# Varying a minibinder against a bacterial Nudix hydrolase domain

The target is a bacterial Nudix hydrolase domain-containing protein.

Target sequence: MDNIEQPVIGVGAILVRPDGAVLLGYRDKPGESPSWCLPGGHVDAGESFEAAAVREIAEETGISDLRRPKLLAITQNLNSAVSVVTGAVLAKVKQEAEAFVLEPEVFTEWCWFSSGALPMPLFPASQAVLAHWQGHEPPVGWLTYPIASVA

Starting binder sequence: SSELEDYGLAKIIYSIAEAFIEALKKEIDELELSGKPEDKKRAKLLKKLLKRNQQVAADYKAYIDDFERRRLR

Predicted starting complex, target first:
Amino acid sequence: MDNIEQPVIGVGAILVRPDGAVLLGYRDKPGESPSWCLPGGHVDAGESFEAAAVREIAEETGISDLRRPKLLAITQNLNSAVSVVTGAVLAKVKQEAEAFVLEPEVFTEWCWFSSGALPMPLFPASQAVLAHWQGHEPPVGWLTYPIASVA
Amino acid sequence: SSELEDYGLAKIIYSIAEAFIEALKKEIDELELSGKPEDKKRAKLLKKLLKRNQQVAADYKAYIDDFERRRLR
């Protein structure tokens, strides 16, 4: 019978330093192929995408000073049997921002990458979020719904 | 965005930073009671994060207080 599971609502945060570098973590969980992943996580009940990004990044990296966090787009994975949406949140951080590995069972390291030299492979939701931010087409099987900004 | 939107976001960030500060304090206390070398090393790193996040909270508090002073006159 057709049971519909709860949608998964997440956030992936693009943290940009003044030099243009962005933060990615190496996700290496048992039973998964390792990949580079944006910091982020699930959106809790009563949380905005921006609030979820600030909370999750602090918990994962110790960085709480996310300057002007803003939802850019919502990405949707059409390949998943469960409805999965990921908010793309952009925030600026200080050049001296330092990420710590606070959840080593999920991420083994945090690194800053030039936007022109992103690492491979990317976690699927991170790939979709980063593609939108860079003005690229979404990965096959993903849709992106941009958030209109005030002119 | 608008100055009002920035204020709203600053209040959210301040609240989260304060909660994270409290979580860091609790974890540092637990790690120091452990006595294990790896836990002492982690506690030292968390103390560094604690000081940084206390400064973040203070900076956002100052912004919030200034905004409220200007808007509540």

All structures and binding outcomes here are computed predictions, with no measurements behind them.

## 1. Isoleucine 16 to valine

Ile16, on the binder's first helix, rests against target Ala51, Val54 and Arg55. What does shortening it to valine do?

Predicted binding is improved, and this mutant becomes the working design. Val16 keeps the contacts with Val54 and Arg55 but leaves Ala51. A smaller side chain probably sits more comfortably against this target helix.

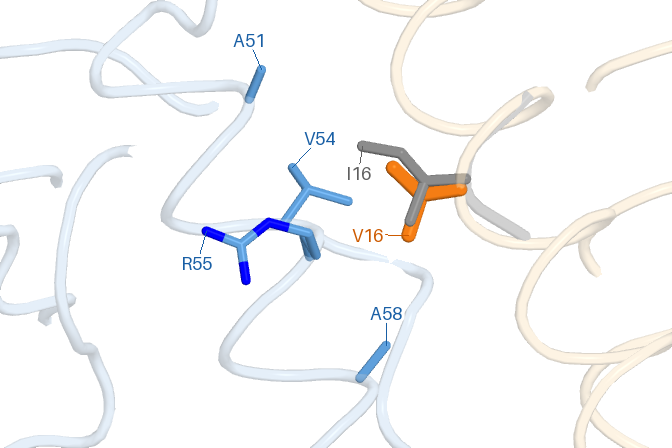
Isoleucine 16 (gray) to valine (orange), with target Ala51, Val54, Arg55 and Ala58 in blue. In every panel, a dashed line is a polar contact in that particular model; some don't hold up in repeat predictions, and the text doesn't count them.

## 2. Isoleucine 13 to asparagine

Binder Ile13 only grazes target Val54, Ser64, Leu66 and Pro69. Can asparagine take its place?

Predicted affinity decreases sharply, and Ile13 stays. No reliable bound arrangement emerges. An amide may be unable to find hydrogen-bond partners in this largely nonpolar spot.

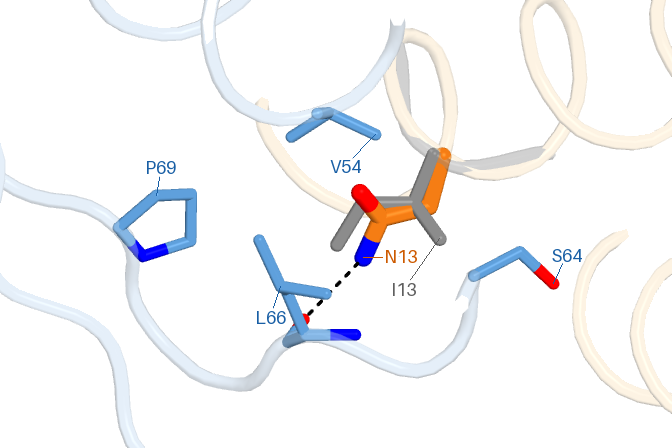
Isoleucine 13 to asparagine, with target Val54, Ser64, Leu66 and Pro69.

## 3. Aspartate 6 to tyrosine

Binder Asp6 forms a salt bridge with target Arg68. How does tyrosine fare there?

Predicted binding is greatly reduced, so Asp6 is retained. The complex cannot be modelled with confidence, which leaves the cause open, though the bulky ring may be hard to accommodate.

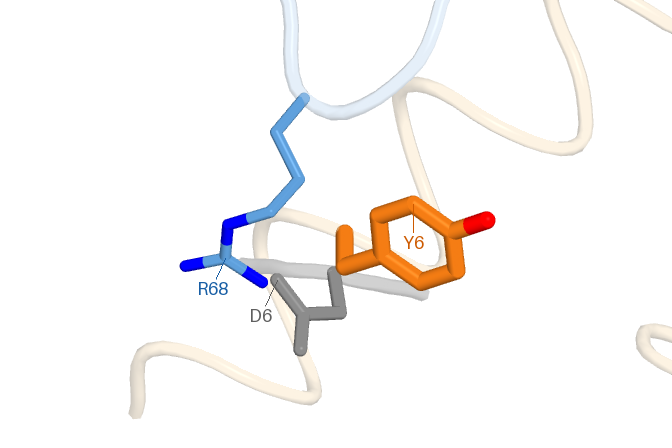
Aspartate 6 to tyrosine, with target Arg68.

## 4. Leucine 49 to valine

Leu49, on the binder's second helix, lies against target loop residues Gly62, Phe100 and Leu102. What follows from a change to valine?

Predicted affinity increases markedly, and the mutation is kept. Val49 holds Phe100 and Leu102 without reaching Gly62, while binder Arg42 regains a hydrogen bond to the Leu102 backbone. The shorter side chain may let the helix settle better against these loops.

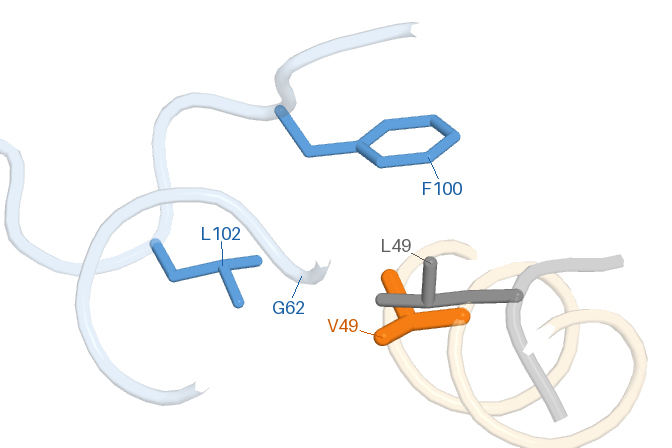
Leucine 49 to valine, with target Gly62, Phe100 and Leu102.

## 5. Leucine 9 to aspartate

Binder Leu9 leans on target Arg68 and Pro69. What happens when it becomes aspartate?

Predicted binding is improved, and Asp9 joins the working design. It touches Arg68 and forms a salt bridge with it. Negative charge plausibly suits this basic stretch of the target, although several other contacts shift too.

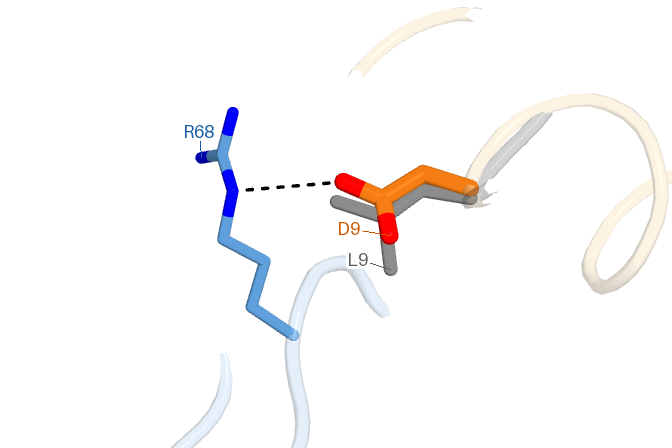
Leucine 9 to aspartate near target Arg68, with the old binder overlaid on the new pose.

## 6. Aspartate 9 to arginine

Binder Asp9 now pairs with target Arg68. What if arginine replaces it?

A large decrease in predicted affinity follows, so Asp9 remains. Arg9 merely brushes target Lys70, the binder shifts, and its Arg42 loses the hydrogen bond to target Leu102. Repulsion from the target's Arg68 and Lys70 is a likely cause.

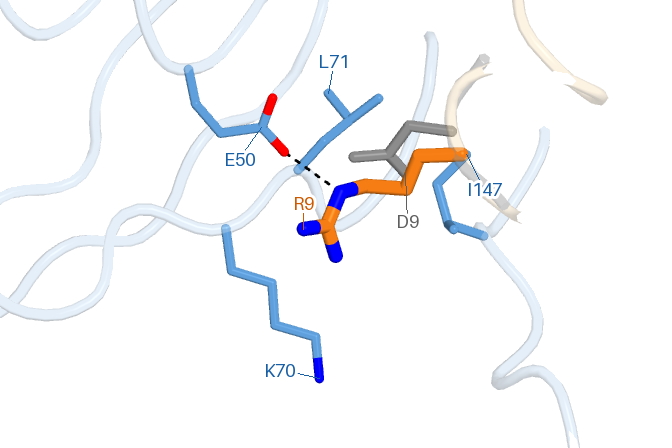
Aspartate 9 to arginine near target Glu50, Lys70, Leu71 and Ile147, with the old binder overlaid on the new pose.

## 7. Positions 20, 42, 46 and 48

This mutant changes phenylalanine 20 to histidine, arginine 42 to histidine, leucine 46 to lysine and lysine 48 to tyrosine. Phe20 covers target Ala58, Gly62 and Ser64, and Arg42 bonds to the target's Leu102 backbone. Leu46 and Lys48 skim target Leu102 and Phe100, respectively. How does the set fare?

Predicted binding is strongly reduced, and none is kept. His20 meets target Ala58 and Glu59, His42 target Pro104, and Tyr48 target Phe100, while Lys46 still skims Leu102. Binder positions 42 and 53 both lose hydrogen bonds to the target backbone, which may matter, but no single mutation can be blamed.

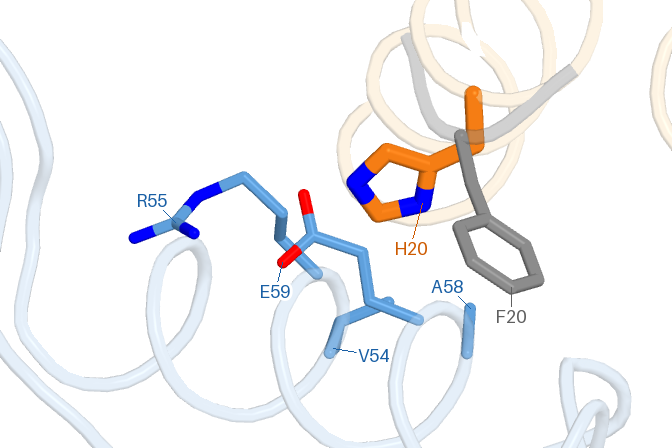
Phenylalanine 20 to histidine near target Val54, Arg55, Ala58 and Glu59, with the old binder overlaid on the new pose.

## 8. Positions 6, 16, 20 and 53

Binder Asp6 pairs with target Arg68, Val16 touches target Val54 and Ser64, Phe20 covers the target's Ala58 patch, and Asn53 hydrogen-bonds to target Gly62 and Ser64. What comes of changing aspartate 6 to glutamate, valine 16 to aspartate, phenylalanine 20 to valine and asparagine 53 to valine?

Predicted affinity decreases steeply, and the working design stands. Glu6 has no stable partner, Asp16 and Val20 touch Val54, and Val53 rests on Ser64. A charge against nonpolar surface and the loss of Asn53's hydrogen bonds could both contribute.

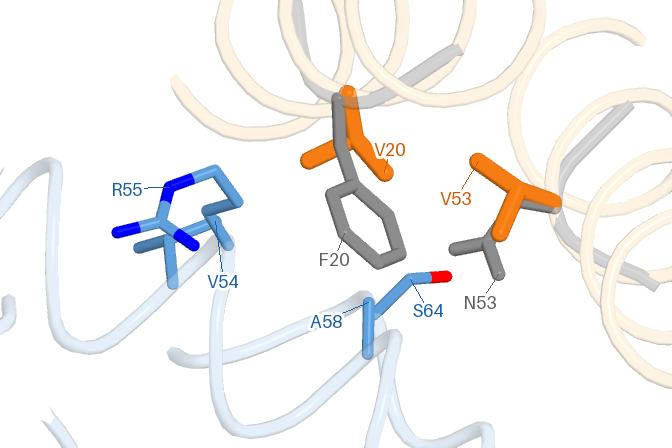
Phenylalanine 20 and asparagine 53 to valine near target Val54, Arg55, Ala58 and Ser64, with the old binder overlaid on the new pose.

## 9. Positions 9, 20, 52 and 60

The mutations are aspartate 9 to isoleucine, phenylalanine 20 to glutamine, arginine 52 to lysine and tyrosine 60 to isoleucine. In that order, the old residues contact the target at Arg68, around Ala58, at Glu96 and Phe100, and at Lys94. What is the combined effect?

Predicted binding is much reduced, and the set is dropped. With no trustworthy model of the complex, contacts cannot explain the result.

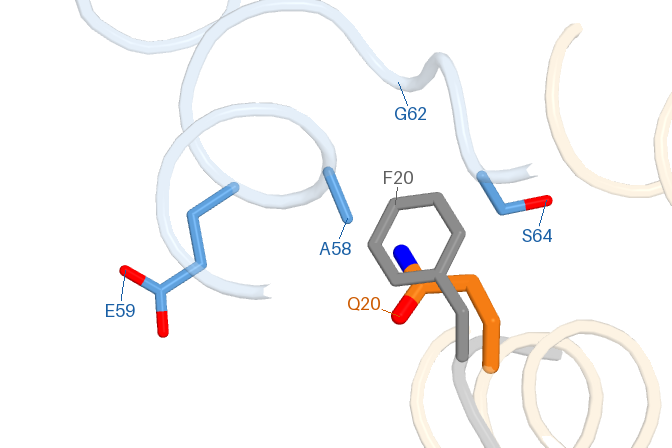
Phenylalanine 20 to glutamine near target Ala58, Glu59, Gly62 and Ser64, with the mutant overlaid on the earlier pose.

## 10. Aspartate 6 to leucine

Binder Asp6 still makes its salt bridge to target Arg68. Does switching to leucine matter?

Predicted binding is essentially unchanged, and Asp6 stays. Leu6 lies along Arg68, suggesting that the salt bridge is dispensable and that tyrosine's difficulty came from its size or shape.

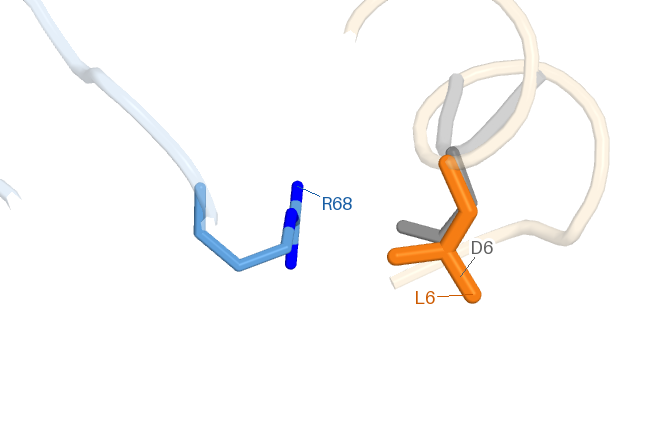
Aspartate 6 to leucine near target Arg68, with the old binder overlaid on the new pose.

## 11. Positions 15, 16, 20 and 52

Binder Ser15 has no lasting target contact. Val16 touches target Val54 and Ser64, Phe20 covers target Ala58, Gly62 and Ser64, and Arg52 bonds to the target's Glu96 backbone while resting on its Phe100. What results from changing serine 15 to lysine, valine 16 to alanine, phenylalanine 20 to leucine and arginine 52 to glutamine?

Predicted affinity increases, and all four are carried forward. Lys15 stays free, Ala16 keeps Val54, Leu20 keeps Ala58 and Gly62, and Gln52 keeps Phe100. Binder Ile12 gains target Ala51 and Val54, while Asp9 trades its salt bridge for contact with target Pro69. Smaller nonpolar side chains may seat the first helix better, but the credit belongs to the group.

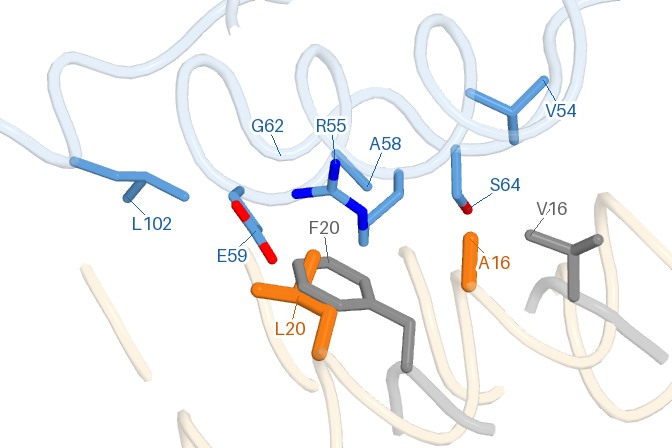
Phenylalanine 20 to leucine and valine 16 to alanine, with target residues including Val54, Ala58, Gly62 and Ser64.

## 12. Glutamine 52 to leucine

Binder Gln52 sits against target Phe100. What does leucine do there?

It leaves predicted binding about unchanged and is not adopted. Leu52 touches the same ring, so extra hydrophobicity apparently adds little here.

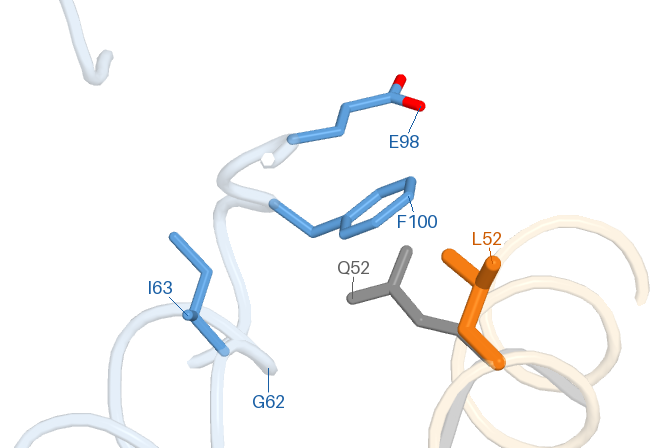
Glutamine 52 to leucine, with target Gly62, Ile63, Glu98 and Phe100.

## 13. Positions 9, 52, 56 and 64

Binder Asp9, Gln52 and Val56 touch target Pro69, Phe100 and Asp65, respectively, while binder Ile64 has no regular partner. What happens on changing aspartate 9 to valine, glutamine 52 to glutamate, valine 56 to alanine and isoleucine 64 to leucine?

Predicted affinity decreases greatly, and the mutant is set aside. Val9 keeps Pro69 and Leu64 stays free, but Glu52 lies near target Glu98 and Ala56 scarcely reaches target Ser64. Charge repulsion and lost packing are plausible causes, though neither is isolated.

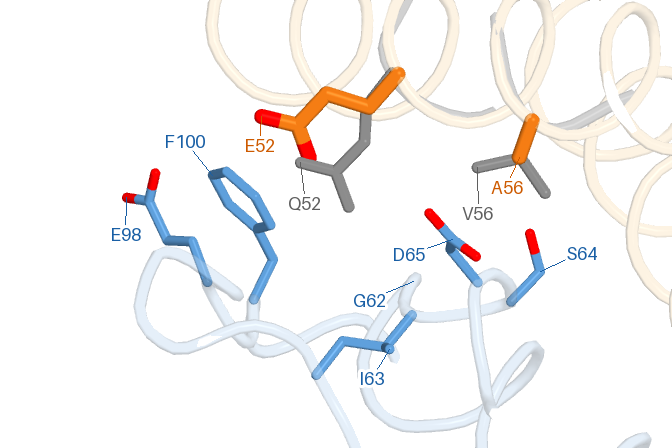
Glutamine 52 to glutamate and valine 56 to alanine, with target residues including Ser64, Asp65, Glu98 and Phe100.

## 14. Positions 9, 20, 42 and 48

This mutant changes aspartate 9 to isoleucine, leucine 20 to isoleucine, arginine 42 to lysine and lysine 48 to proline. In that order, the old residues meet the target at Pro69, at Ala58 and Gly62, at the Leu102 backbone, and at Glu98 and Phe100. How does it compare?

Predicted binding is severely reduced, and nothing is retained. Ile9 keeps Pro69, Ile20 moves to Leu102, Lys42 has no steady partner, and Pro48 only grazes Phe100. Proline may distort the second helix, whose Leu45 and Val49 also lose contacts, but the other mutations could share the blame.

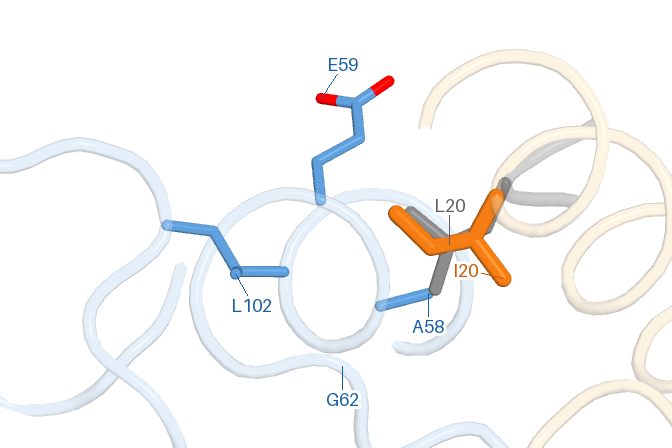
Leucine 20 to isoleucine, with target Ala58, Glu59, Gly62 and Leu102.

## 15. Asparagine 53 to leucine

Binder Asn53 hydrogen-bonds to the target's Ser64 and Gly62 backbone. Can the similarly sized leucine stand in?

Predicted affinity decreases sharply, so Asn53 remains. No dependable bound structure is obtained. Leucine's side chain cannot make these hydrogen bonds, which probably anchor the binder to the loop.

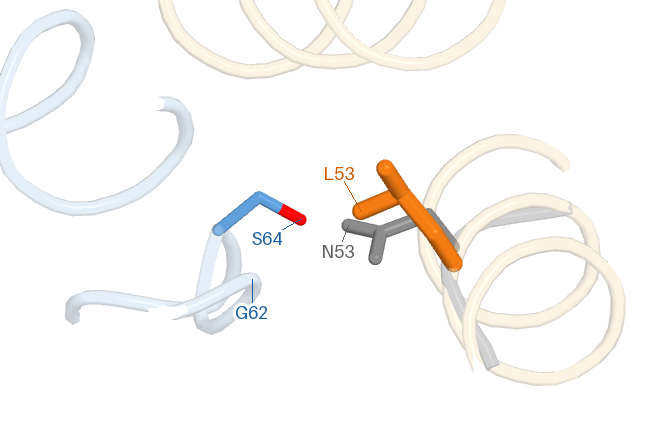
Asparagine 53 to leucine near target Gly62 and Ser64, with the mutant overlaid on the earlier pose.

## 16. Lysine 11 to alanine

Binder Lys11 makes no persistent contact with the target. What does trimming it to alanine do?

Predicted binding is effectively unchanged, and Lys11 stays. Ala11 also finds no partner, as expected for a position outside the interface.

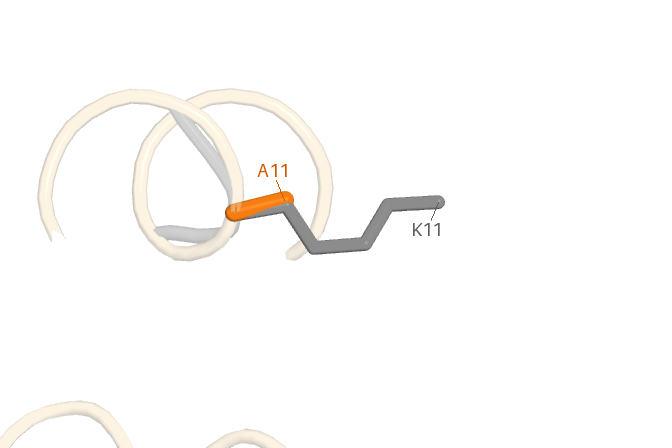
Lysine 11 to alanine, with no target residue near enough to draw.

## 17. Tyrosine 60 to lysine

Binder Tyr60 rests on target Asp65 and hydrogen-bonds to it. How does lysine compare?

With predicted binding roughly unchanged, Tyr60 is kept. Lys60 forms no steady contact despite the nearby acid, so the tyrosine's interactions seem to contribute little.

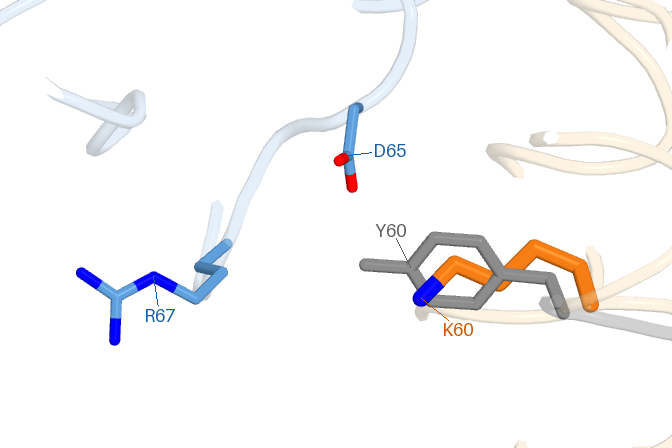
Tyrosine 60 to lysine, with target Asp65 and Arg67.

## 18. Aspartate 6 to glutamate

Binder Asp6 pairs with target Arg68. What if it is lengthened to glutamate?

Predicted binding is about unchanged, and the mutation is not taken up. Glu6 has no lasting contact, again suggesting that this salt bridge is optional.

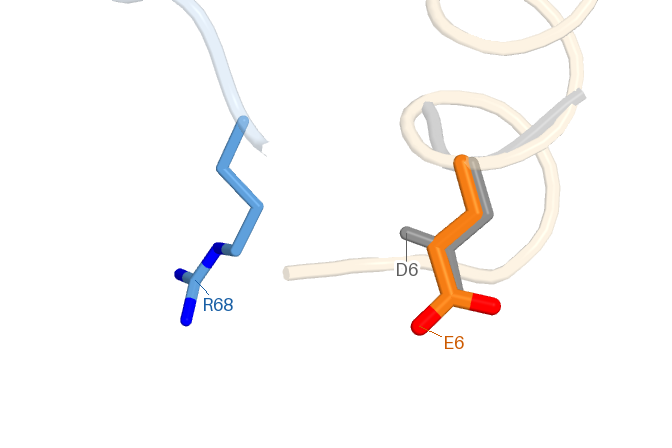
Aspartate 6 to glutamate, with target Arg68.

## 19. Aspartate 9 to glutamate

Binder Asp9 lies against target Pro69. What does glutamate's longer reach bring?

Predicted binding is practically unchanged, so Asp9 stays. Glu9 touches target Arg68 and Pro69, forming a salt bridge with the arginine and a hydrogen bond to its backbone. The cost of desolvating and ordering a flexible side chain may offset these contacts.

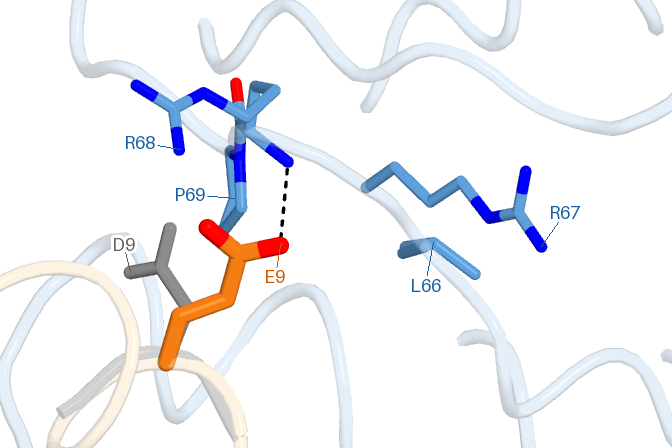
Aspartate 9 to glutamate, with target Leu66, Arg67, Arg68 and Pro69.

## What the predictions favor

The best design overall is mutant 11, whose predicted binding is greatly improved over the start. It carries Asp9, Lys15, Ala16, Leu20, Val49 and Gln52.

Final binder sequence: SSELEDYGDAKIIYKAAEALIEALKKEIDELELSGKPEDKKRAKLLKKVLKQNQQVAADYKAYIDDFERRRLR

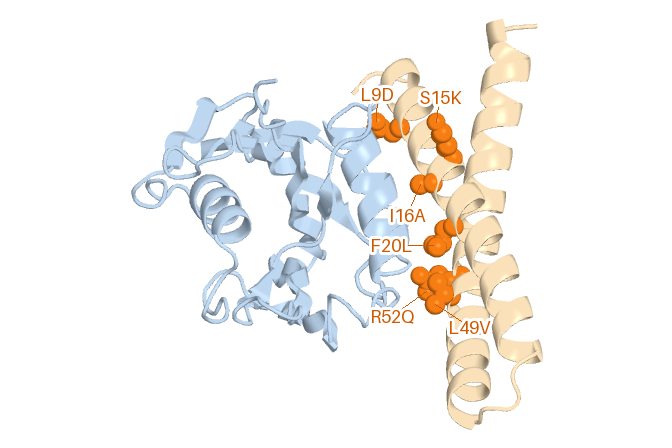
The final complex, with the target pale blue, the binder pale orange and side chains that differ from the start as orange spheres.

On the binder's first helix, the predictions favor a compact nonpolar face toward target Ala51, Val54 and Ala58. This comprises Ile12, Ile13, a small residue at 16 and leucine at 20, though Ile12 is never varied and Leu20 is supported only as part of a group. Either acid suits position 9, beside target Arg68.

On the second helix, they favor valine at 49 against target Phe100 and Leu102, and asparagine at 53 for hydrogen bonds to target Gly62 and Ser64. Binder Arg42, Leu45, Lys48 and Val56 add contacts whose separate worth is untested. Position 52 accepts glutamine or leucine, and positions 11 and 60 tolerate the single mutations tried.

The predictions argue against tyrosine at binder position 6, arginine at 9, asparagine at 13 and a nonpolar residue at 53. Less certainly, because they appear only in combinations, acids at 16 or 52, polar residues at 20 and proline at 48 are also best avoided.